# Side-chain changes in a nanobody against a HAD-IA family hydrolase

The site on this HAD-IA family hydrolase posed a problem of mixed chemistry: its helices and loops presented acidic, basic, amide and nonpolar groups, all to be accommodated by one nanobody. All structures and outcomes below were computed, and none was tested experimentally.

Target sequence: MINTILSDFSHVILFPKDKIYTGKLNALNDILLNKYGDYDFFNYFEFNQPLLDFYKSLKEKYSINIFTSGTVQNNLSVRKIIDQIFDNIYTAKDYGVNKTDSTAYELIAKKLNRKTNDIFFVDDQKENLQAAEEAGMTTVLYKDILQFKKEAKKVLT

Starting nanobody: QVQLVESGGGSVQAGGSLRLSCAASGNSNHIFRMGWFRQGPGKEREGVASINEHAFMHYYTDSVKGRFTISQDNAKNTIYLQMNSLKPEDTAMYFCAGYVAHLVRSQRMLRTMYWGRGTQVTVSS

Predicted structure:
Amino acid sequence: MINTILSDFSHVILFPKDKIYTGKLNALNDILLNKYGDYDFFNYFEFNQPLLDFYKSLKEKYSINIFTSGTVQNNLSVRKIIDQIFDNIYTAKDYGVNKTDSTAYELIAKKLNRKTNDIFFVDDQKENLQAAEEAGMTTVLYKDILQFKKEAKKVLT
Amino acid sequence: QVQLVESGGGSVQAGGSLRLSCAASGNSNHIFRMGWFRQGPGKEREGVASINEHAFMHYYTDSVKGRFTISQDNAKNTIYLQMNSLKPEDTAMYFCAGYVAHLVRSQRMLRTMYWGRGTQVTVSS
């Protein structure tokens, strides 16, 4: 029975404000740091607020956690928000794992003290979803909030 | 805490050279990127050059490519900016910056940026 949500961060929870930009958030952050040094983070990035609100509504029933390949989640202003919502934030680099490898999801399940069958994993990249499915997790591809809520209701009830 | 101290600024004629140094002290072992920024009269501060911990990834703003070289000492406590073929538009206060990672909640690292006081570079025509 699903009791745990594991969510990607980049291009799921946090997006660039410039909708033409389709690259990695770490790369954009590096460009901005090289050009400006200190900069107003939320001039260039924005939260998926509807998704955050949906996750907040689920906290009484589910443990909600992040699993990301990036590092922009470590920005202080970002942490002030996500620390209030998510129980754990796992960065693949901290454990020497790759999100395209099914063993990464087995490791994260052990860190959560959960069976992979009890975990619902959300990501915008099909290769990551495939690896999580190989480890035994239930997955949903994130496209937009309306699609995600419909598919999440099939899994989380 | 990290302290960054710049040196090597001064006045030169156009076409001349200067070498800036930035020495890091304090808890400097956690610095993963260092760089130079400058602020000219009436302008916003802009990035000039940077080097990360791996040293193979150097950044240069377009206006200084081929003229400026950033380097780092073996102990990684000091970076240098060799400035050749200086132009009047290079006149600015030059600041050293360092990005420091910290452990938060035993698993996380927050990035904090430290700034030096700056060193003036003046290039006369």
């Amino acid at each position: 029975m699903i009791n745990t949500i594991l969510s990607d961060f980049s291009h799921v929870i946090l997006f660039p404000k410039d909708k033409i930009y389709t690259g990695k958030l770490n790369a954009l952050n590096d460009i901005l740091l090289n050009k400006y040094g200190d900069y107003d983070f939320f001039n260039y990035f924005e939260f998926n607020q509807p998704l955050l609100d949906f996750y907040k509504s689920l906290k009484e029933k589910y443990s909600i956690n992040i699993f990301t390949s990036g590092t922009v989640q470590n920005n202080l202003s970002v942490r002030k928000i996500i620390d209030q919502i998510f129980d754990n934030i796992y960065t693949a680099k901290d454990y020497g794992v790759n999100k395209t490898d099914s063993t990464a999801y087995e490791l994260i399940a052990k860190k959560l003290n959960r069976k992979t069958n009890d975990i619902f994993f959300v990501d915008d990249q099909k290769e990551n979803l495939q690896a999580a499915e190989e480890a035994g997790m239930t997955t949903v591809l994130y496209k937009d909030i309306l699609q995600f809520k419909k598919e999440a209701k099939k899994v989380l009830t | 805490q990290v302290q960054l101290v710049e040196s090597g600024g001064g006045s030169v004629q156009a076409g001349g050279s200067l070498r800036l140094s930035c020495a890091a002290s304090g808890n400097s072992n956690h610095i993963f990127r260092m760089g130079w920024f400058r602020q000219g009269p009436g302008k916003e501060r802009e990035g000039v050059a940077s080097i990360n911990e791996h040293a193979f990834m150097h950044y240069y703003t377009d206006s200084v490519k081929g003229r400026f070289t950033i380097s780092q000492d073996n102990a990684k406590n000091t970076i240098y900016l060799q400035m050749n073929s200086l132009k009047p538009e290079d006149t600015a206060m030059y600041f050293c910056a360092g990005y420091v990672a910290h452990l938060v909640r035993s698993q996380r690292m927050l990035r904090t940026m430290y700034w030096g006081r700056g060193t003036q570079v003046t290039v006369s025509s």

Numbering is sequential along each chain, and residues belong to the binder unless assigned to the target.

In the starting model, the first lead, Arg33 of CDR1 paired with target Asp30 and joined Ser50 and Tyr59 of CDR2 around target Asn34. Framework residues met the target's Lys35–Asp38 stretch, while CDR3 reached target Arg79, Asp83 and Tyr95.

## Ser50→Leu/Tyr99→Phe/Arg108→Val

Introduced into the binder, these changes compromised predicted affinity. Leucine lacked the hydroxyl that had bonded to target Asn34, and valine shortened a side chain that had rested against target Arg79 and Ile89. No reliable pose emerged to show the new contacts.

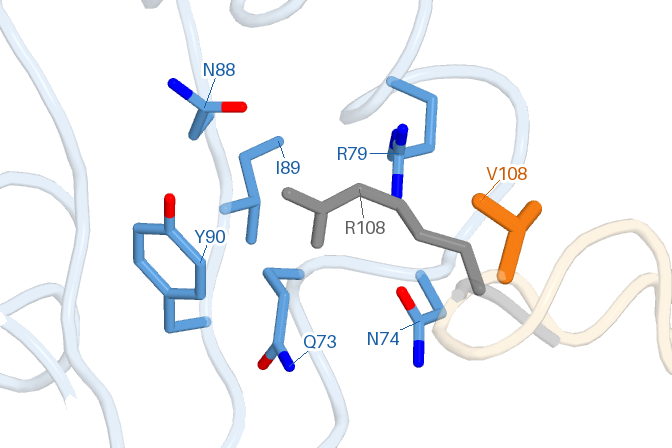
Arg108→Val near target Arg79 and Ile89, with the old side chain gray, the new one orange and target residues blue. In every panel, a dashed line is a polar contact in that particular model; the text counts only contacts that most of the models share.

## Ser50→Tyr/Arg105→Gln/Leu110→His

Computed affinity declined from the current lead. Neutral glutamine could not reproduce Arg105's salt bridge to target Asp83, and histidine brought polarity where Leu110 had met target Leu76 and Arg79. Either may have mattered, but the binder's placement was uncertain.

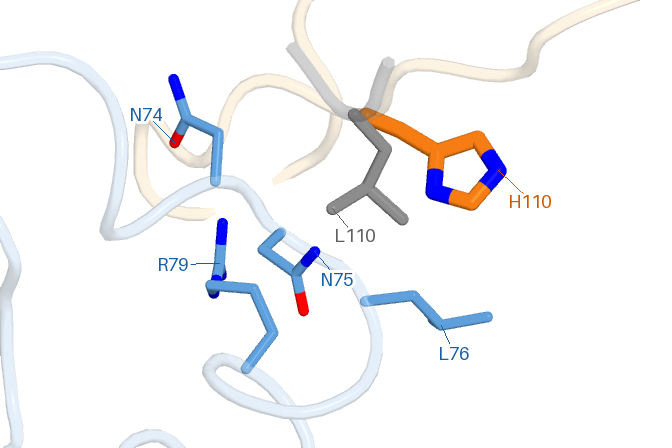
Leu110→His near target Leu76 and Arg79, overlaid on the earlier pose.

## Ser50→Gly/Tyr59→Arg/Arg108→Met

The model indicated a weaker interface, with no dependable pose. Ser50 had hydrogen-bonded to target Asn34 and Tyr59 had lain against it, so replacing both plausibly left that amide poorly supported.

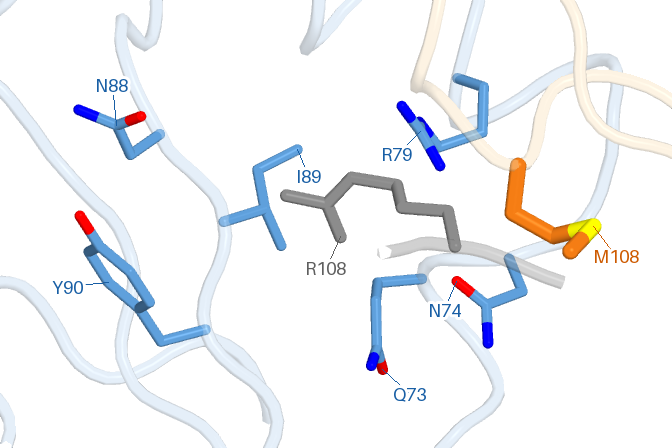
Arg108→Met near target Arg79 and Ile89, overlaid on the earlier pose.

## Tyr59→Leu/Arg108→Tyr/Met109→Thr

For this design, predicted binding deteriorated. Tyr108 removed a positive charge beside target Arg79, but Leu59 gave up the ring against target Asn34. Met109 had only grazed target Asn74. The new contacts remained unresolved.

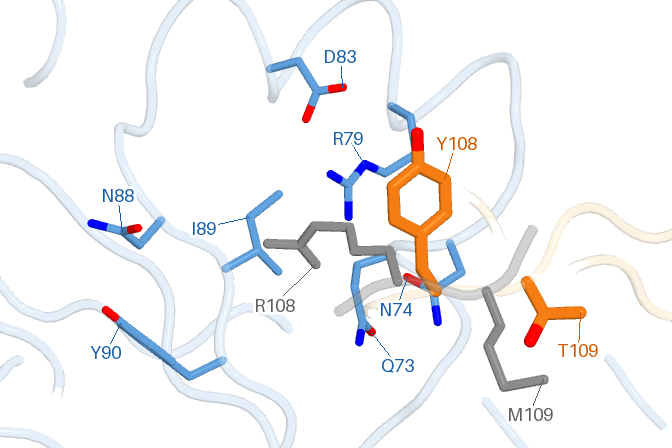
Arg108→Tyr/Met109→Thr near target Asn74, Arg79 and Ile89.

## Arg33→Phe/Tyr59→Thr/Tyr99→Leu

Judged against the current lead, this design's modelled hold was looser, and its pose was uncertain. Phenylalanine could supply neither Arg33's salt bridge to target Asp30 nor its hydrogen bond to target Asn34. The rings against target Leu33 and Asn34 were also removed.

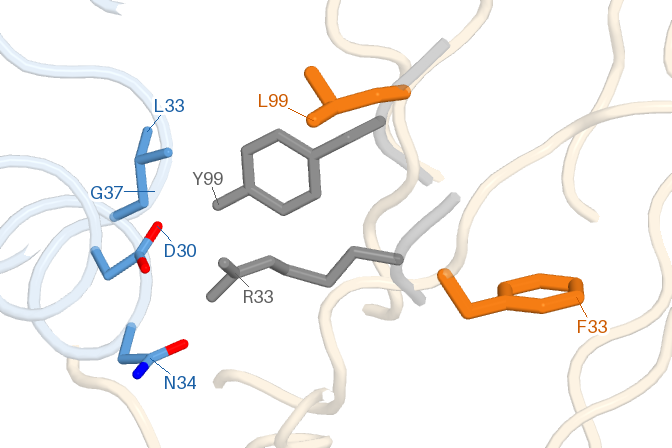
Arg33→Phe/Tyr99→Leu near target Asp30, Leu33 and Asn34, overlaid on the earlier pose.

## Ser50→Ile/Tyr99→Phe/Met113→Tyr

Together, these changes lowered expected affinity. Positions 50 and 99 lost their hydroxyls, and a bulky ring replaced the methionine against target Gly37 and Asp38. Crowding of that loop was possible, although no trustworthy pose confirmed it.

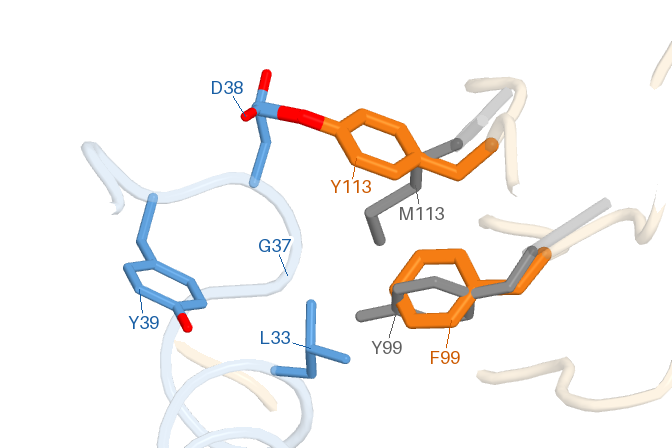
Tyr99→Phe/Met113→Tyr near target Leu33, Gly37 and Asp38.

## Arg33→Lys/Tyr59→Glu/Leu110→Ser

Predicted affinity fell below that of the current lead, still the starting nanobody. Lysine kept the charge facing target Asp30 but lacked arginine's branched hydrogen-bonding group, while glutamate replaced the ring on target Asn34. Without a settled pose, the cause stayed open.

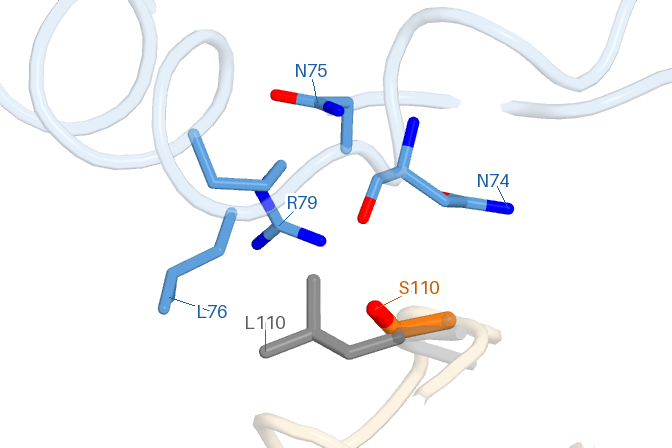
Leu110→Ser near target Leu76 and Arg79, overlaid on the earlier pose.

## Arg108→His/Leu110→Ile/Met113→Ser

According to the model, these changes greatly strengthened the interface, and the design became the current lead. His108 still lay against target Arg79, probably with less repulsion than arginine. Ser113 exchanged methionine's packing for a hydrogen bond to target Asp38, a natural partner for a hydroxyl. Ile110 only brushed target Asn74, Leu76 and Arg79.

Elsewhere, Arg45 bonded to the backbone of target Tyr36, Tyr99 settled against target Gly37, and Arg111 made a backbone-to-backbone bond with target Asn74. Ser50 lost its bond to target Asn34. No single change could be credited.

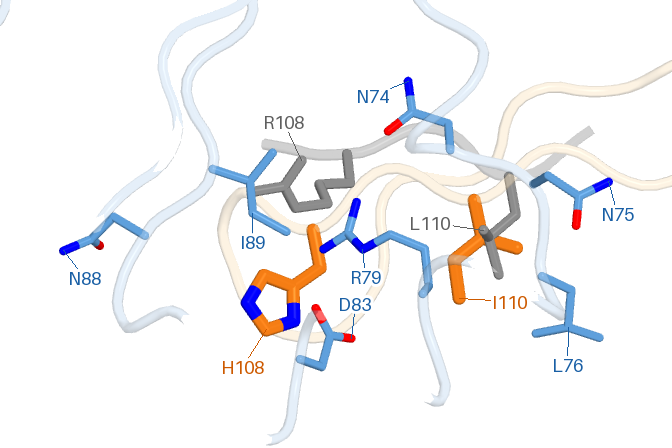
Arg108→His/Leu110→Ile near target Asn74, Leu76 and Arg79.

## His108→Ser/Ile110→Ser/Ser113→Asn

Here, predicted binding deteriorated sharply. Ser108 made no stable contact in place of histidine's packing on target Arg79, and Ser110 merely grazed target Leu76. Asn113 still bonded to target Asp38, and Ser50 regained target Asn34, but the bonds from Arg45 and Arg111 to the target backbone disappeared, perhaps contributing to the decline.

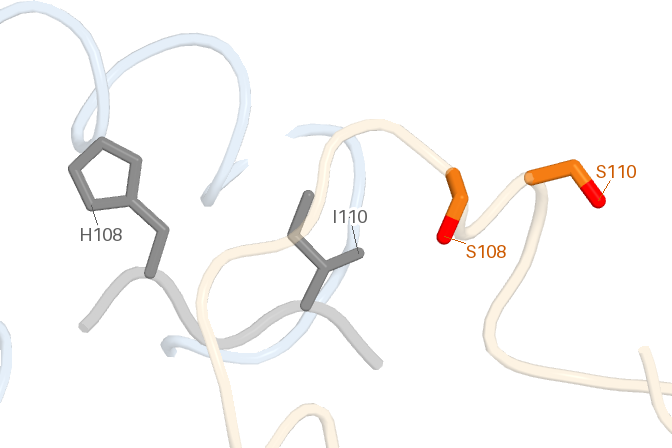
His108→Ser/Ile110→Ser, with the old binder overlaid on the new pose and no target residue near enough to draw.

## Arg33→Gly/Tyr99→Phe/Arg111→Ser

Compared with the current lead, the computed hold was far looser, with no reliable pose. Glycine removed the side chain engaging target Asp30, Leu33 and Asn34. Phenylalanine lacked the hydroxyl that presumably bonded to the backbone of target Gly37, and Ser111 was probably too short to reach target Thr71 as arginine had.

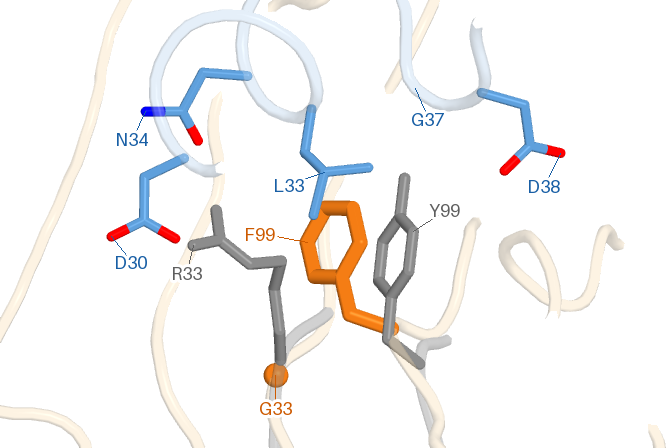
Arg33→Gly/Tyr99→Phe near target Asp30, Asn34 and Gly37, overlaid on the earlier pose.

## His108→Ser/Ile110→Ser/Arg111→Glu

Introduced together, these changes greatly improved predicted affinity, and this design became the current lead. Ser108 hydrogen-bonded to target Arg79, while Ser110 touched the target only lightly. Glu111 gave up the bond to target Thr71 but kept the backbone bond to target Asn74 and also packed against that residue. Arg105 regained its salt bridge to target Asp83, despite approaching the like charge of target Arg79, and Arg45 lost its bond to target Tyr36.

The same two serines had fared much worse alongside Asn113 and Arg111, so their value apparently depended on context. Glutamate may have helped by making the loop less positive near target Arg79.

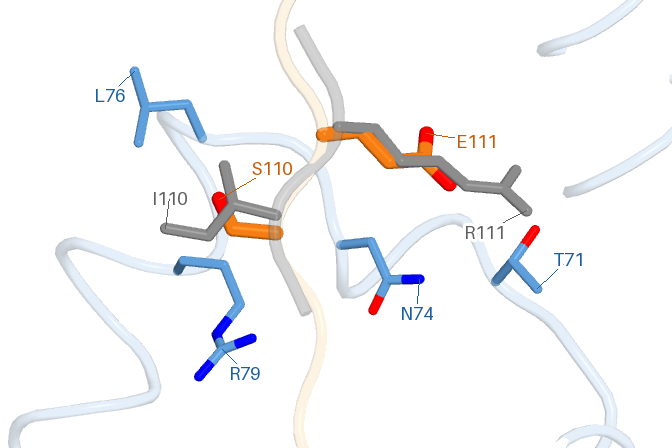
Ile110→Ser/Arg111→Glu near target Thr71, Asn74, Leu76 and Arg79.

## Arg33→Ala/Asn52→Gln/Ser113→Asn

Computed affinity dropped steeply from the current lead, and the binder could not be placed with confidence. Asn52 had made no lasting contact, and Asn113 had earlier preserved the bond to target Asp38. Losing Arg33's pairing with target Asp30 was therefore a likely cause, although both designs containing Asn113 fared poorly.

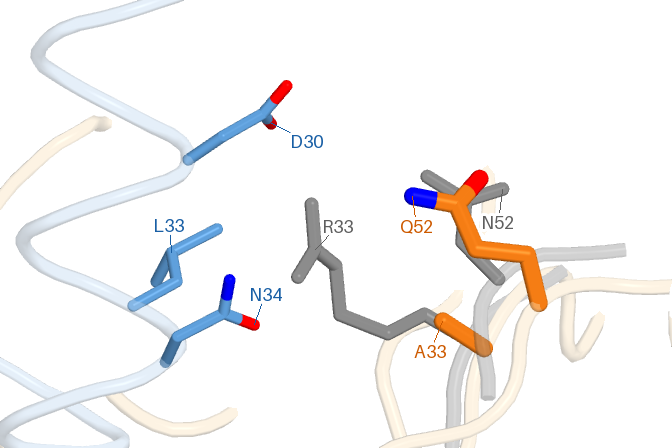
Arg33→Ala/Asn52→Gln near target Asp30, Leu33 and Asn34, overlaid on the earlier pose.

## Arg33→Val/Tyr59→Asn/Tyr99→Leu

The model gave a much weaker interface and no clear pose. The changes removed the charge facing target Asp30 and the rings against target Asn34 and Gly37, probably undermining that whole patch.

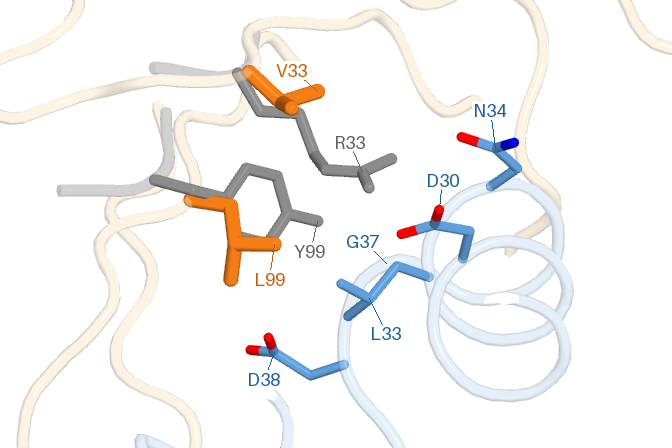
Arg33→Val/Tyr99→Leu near target Asp30, Asn34 and Gly37, overlaid on the earlier pose.

## Arg33→Ser/Arg105→Ile/Glu111→Gln

The result was a large deterioration in predicted binding. Neutral side chains replaced the arginines paired with target Asp30 and Asp83, as well as the glutamate against target Asn74. Lost salt bridges offered a reasonable explanation, though the new geometry was undetermined.

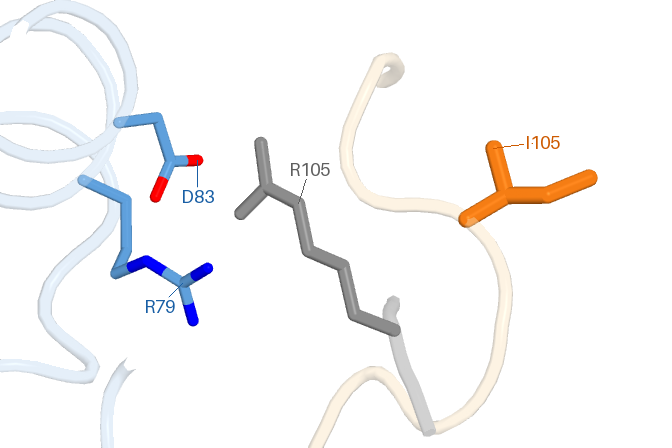
Arg105→Ile near target Arg79 and Asp83, overlaid on the earlier pose.

## Val104→Leu/Arg105→Trp/Glu111→Pro

Against the current lead, the modelled hold was looser, and the pose shifted. Trp105 lay against target Asn74 and Arg79 instead of pairing with target Asp83. Leu104 lost valine's light touch on target Arg79, and Pro111, which has no backbone NH, no longer engaged target Asn74.

Ser108 and Met109 lost their bonds to target Arg79, and Trp115 its packing on target Asp38. New contacts from Arg45, Ser50 and Met109 to target Tyr36, Asn34 and Asn29, respectively, apparently did not compensate.

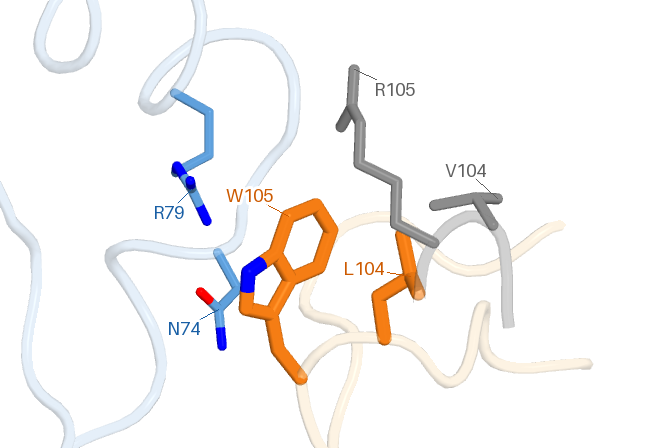
Val104→Leu/Arg105→Trp near target Asn74 and Arg79, with the old binder overlaid on the new pose.

## Tyr99→Ser/Ser108→Arg/Met109→Pro

These changes severely compromised expected affinity and left the pose uncertain. Serine removed the ring against target Gly37, and Arg108 restored a positive charge where serine had bonded to target Arg79. Proline may also have distorted the backbone through which Met109 had bonded to that residue.

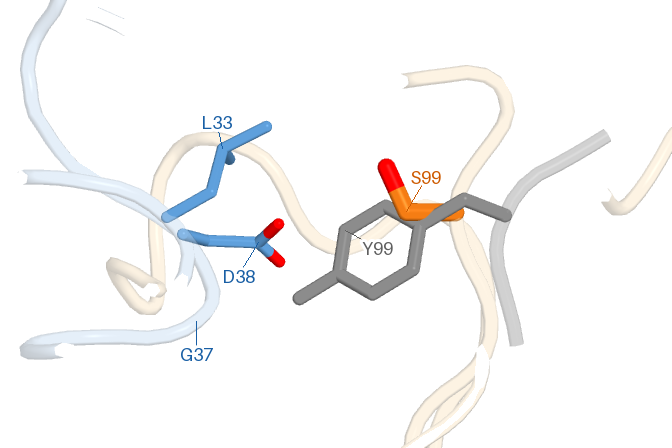
Tyr99→Ser near target Leu33, Gly37 and Asp38, overlaid on the earlier pose.

## Arg33→Ala/Arg105→Pro/Ser108→Arg

Predicted affinity fell far below the current lead's. The salt-bridge partners of target Asp30 and Asp83 were removed, and Arg108 probably renewed repulsion with target Arg79. No dependable structure was available to separate these effects.

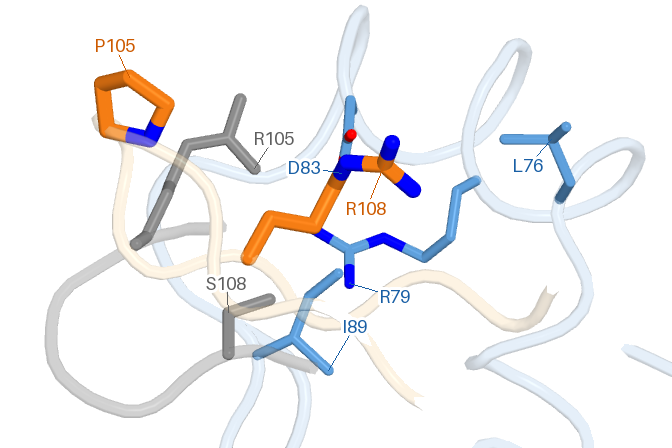
Arg105→Pro/Ser108→Arg near target Arg79 and Asp83, overlaid on the earlier pose.

## Arg108→Ser/Leu110→Ser/Arg111→Glu/Met113→Ser in the complex

The best design overall carried these four changes. Its predicted binding was far better than the starting nanobody's, and its interface was modelled with confidence.

Final sequence: QVQLVESGGGSVQAGGSLRLSCAASGNSNHIFRMGWFRQGPGKEREGVASINEHAFMHYYTDSVKGRFTISQDNAKNTIYLQMNSLKPEDTAMYFCAGYVAHLVRSQSMSETSYWGRGTQVTVSS

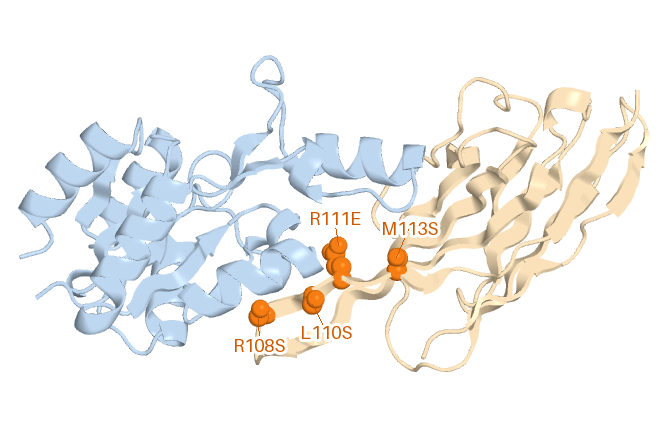
The final complex, with the target pale blue, the binder pale orange and side chains differing from the start as orange spheres.

The predictions favored arginines at positions 33 and 105 to pair with target Asp30 and Asp83, and tyrosines at 59 and 99 against target Asn34 and Gly37. Every design replacing one of these fared worse, though always alongside other changes. Framework Phe37, Gly47 and Trp115 held the target's Lys35–Asp38 stretch, and Gln107 engaged target Tyr95, but none was varied.

In CDR3, the favored combination was largely polar: small hydroxyl side chains at 108 and 113 for target Arg79 and Asp38, glutamate at 111 against target Asn74, and a backbone free to hydrogen-bond at 109 and 111. Position 110 needed no large hydrophobic group in that setting. The predictions argued against arginine at 108, proline at 105, 109 or 111, and trading the salt bridges for nonpolar bulk.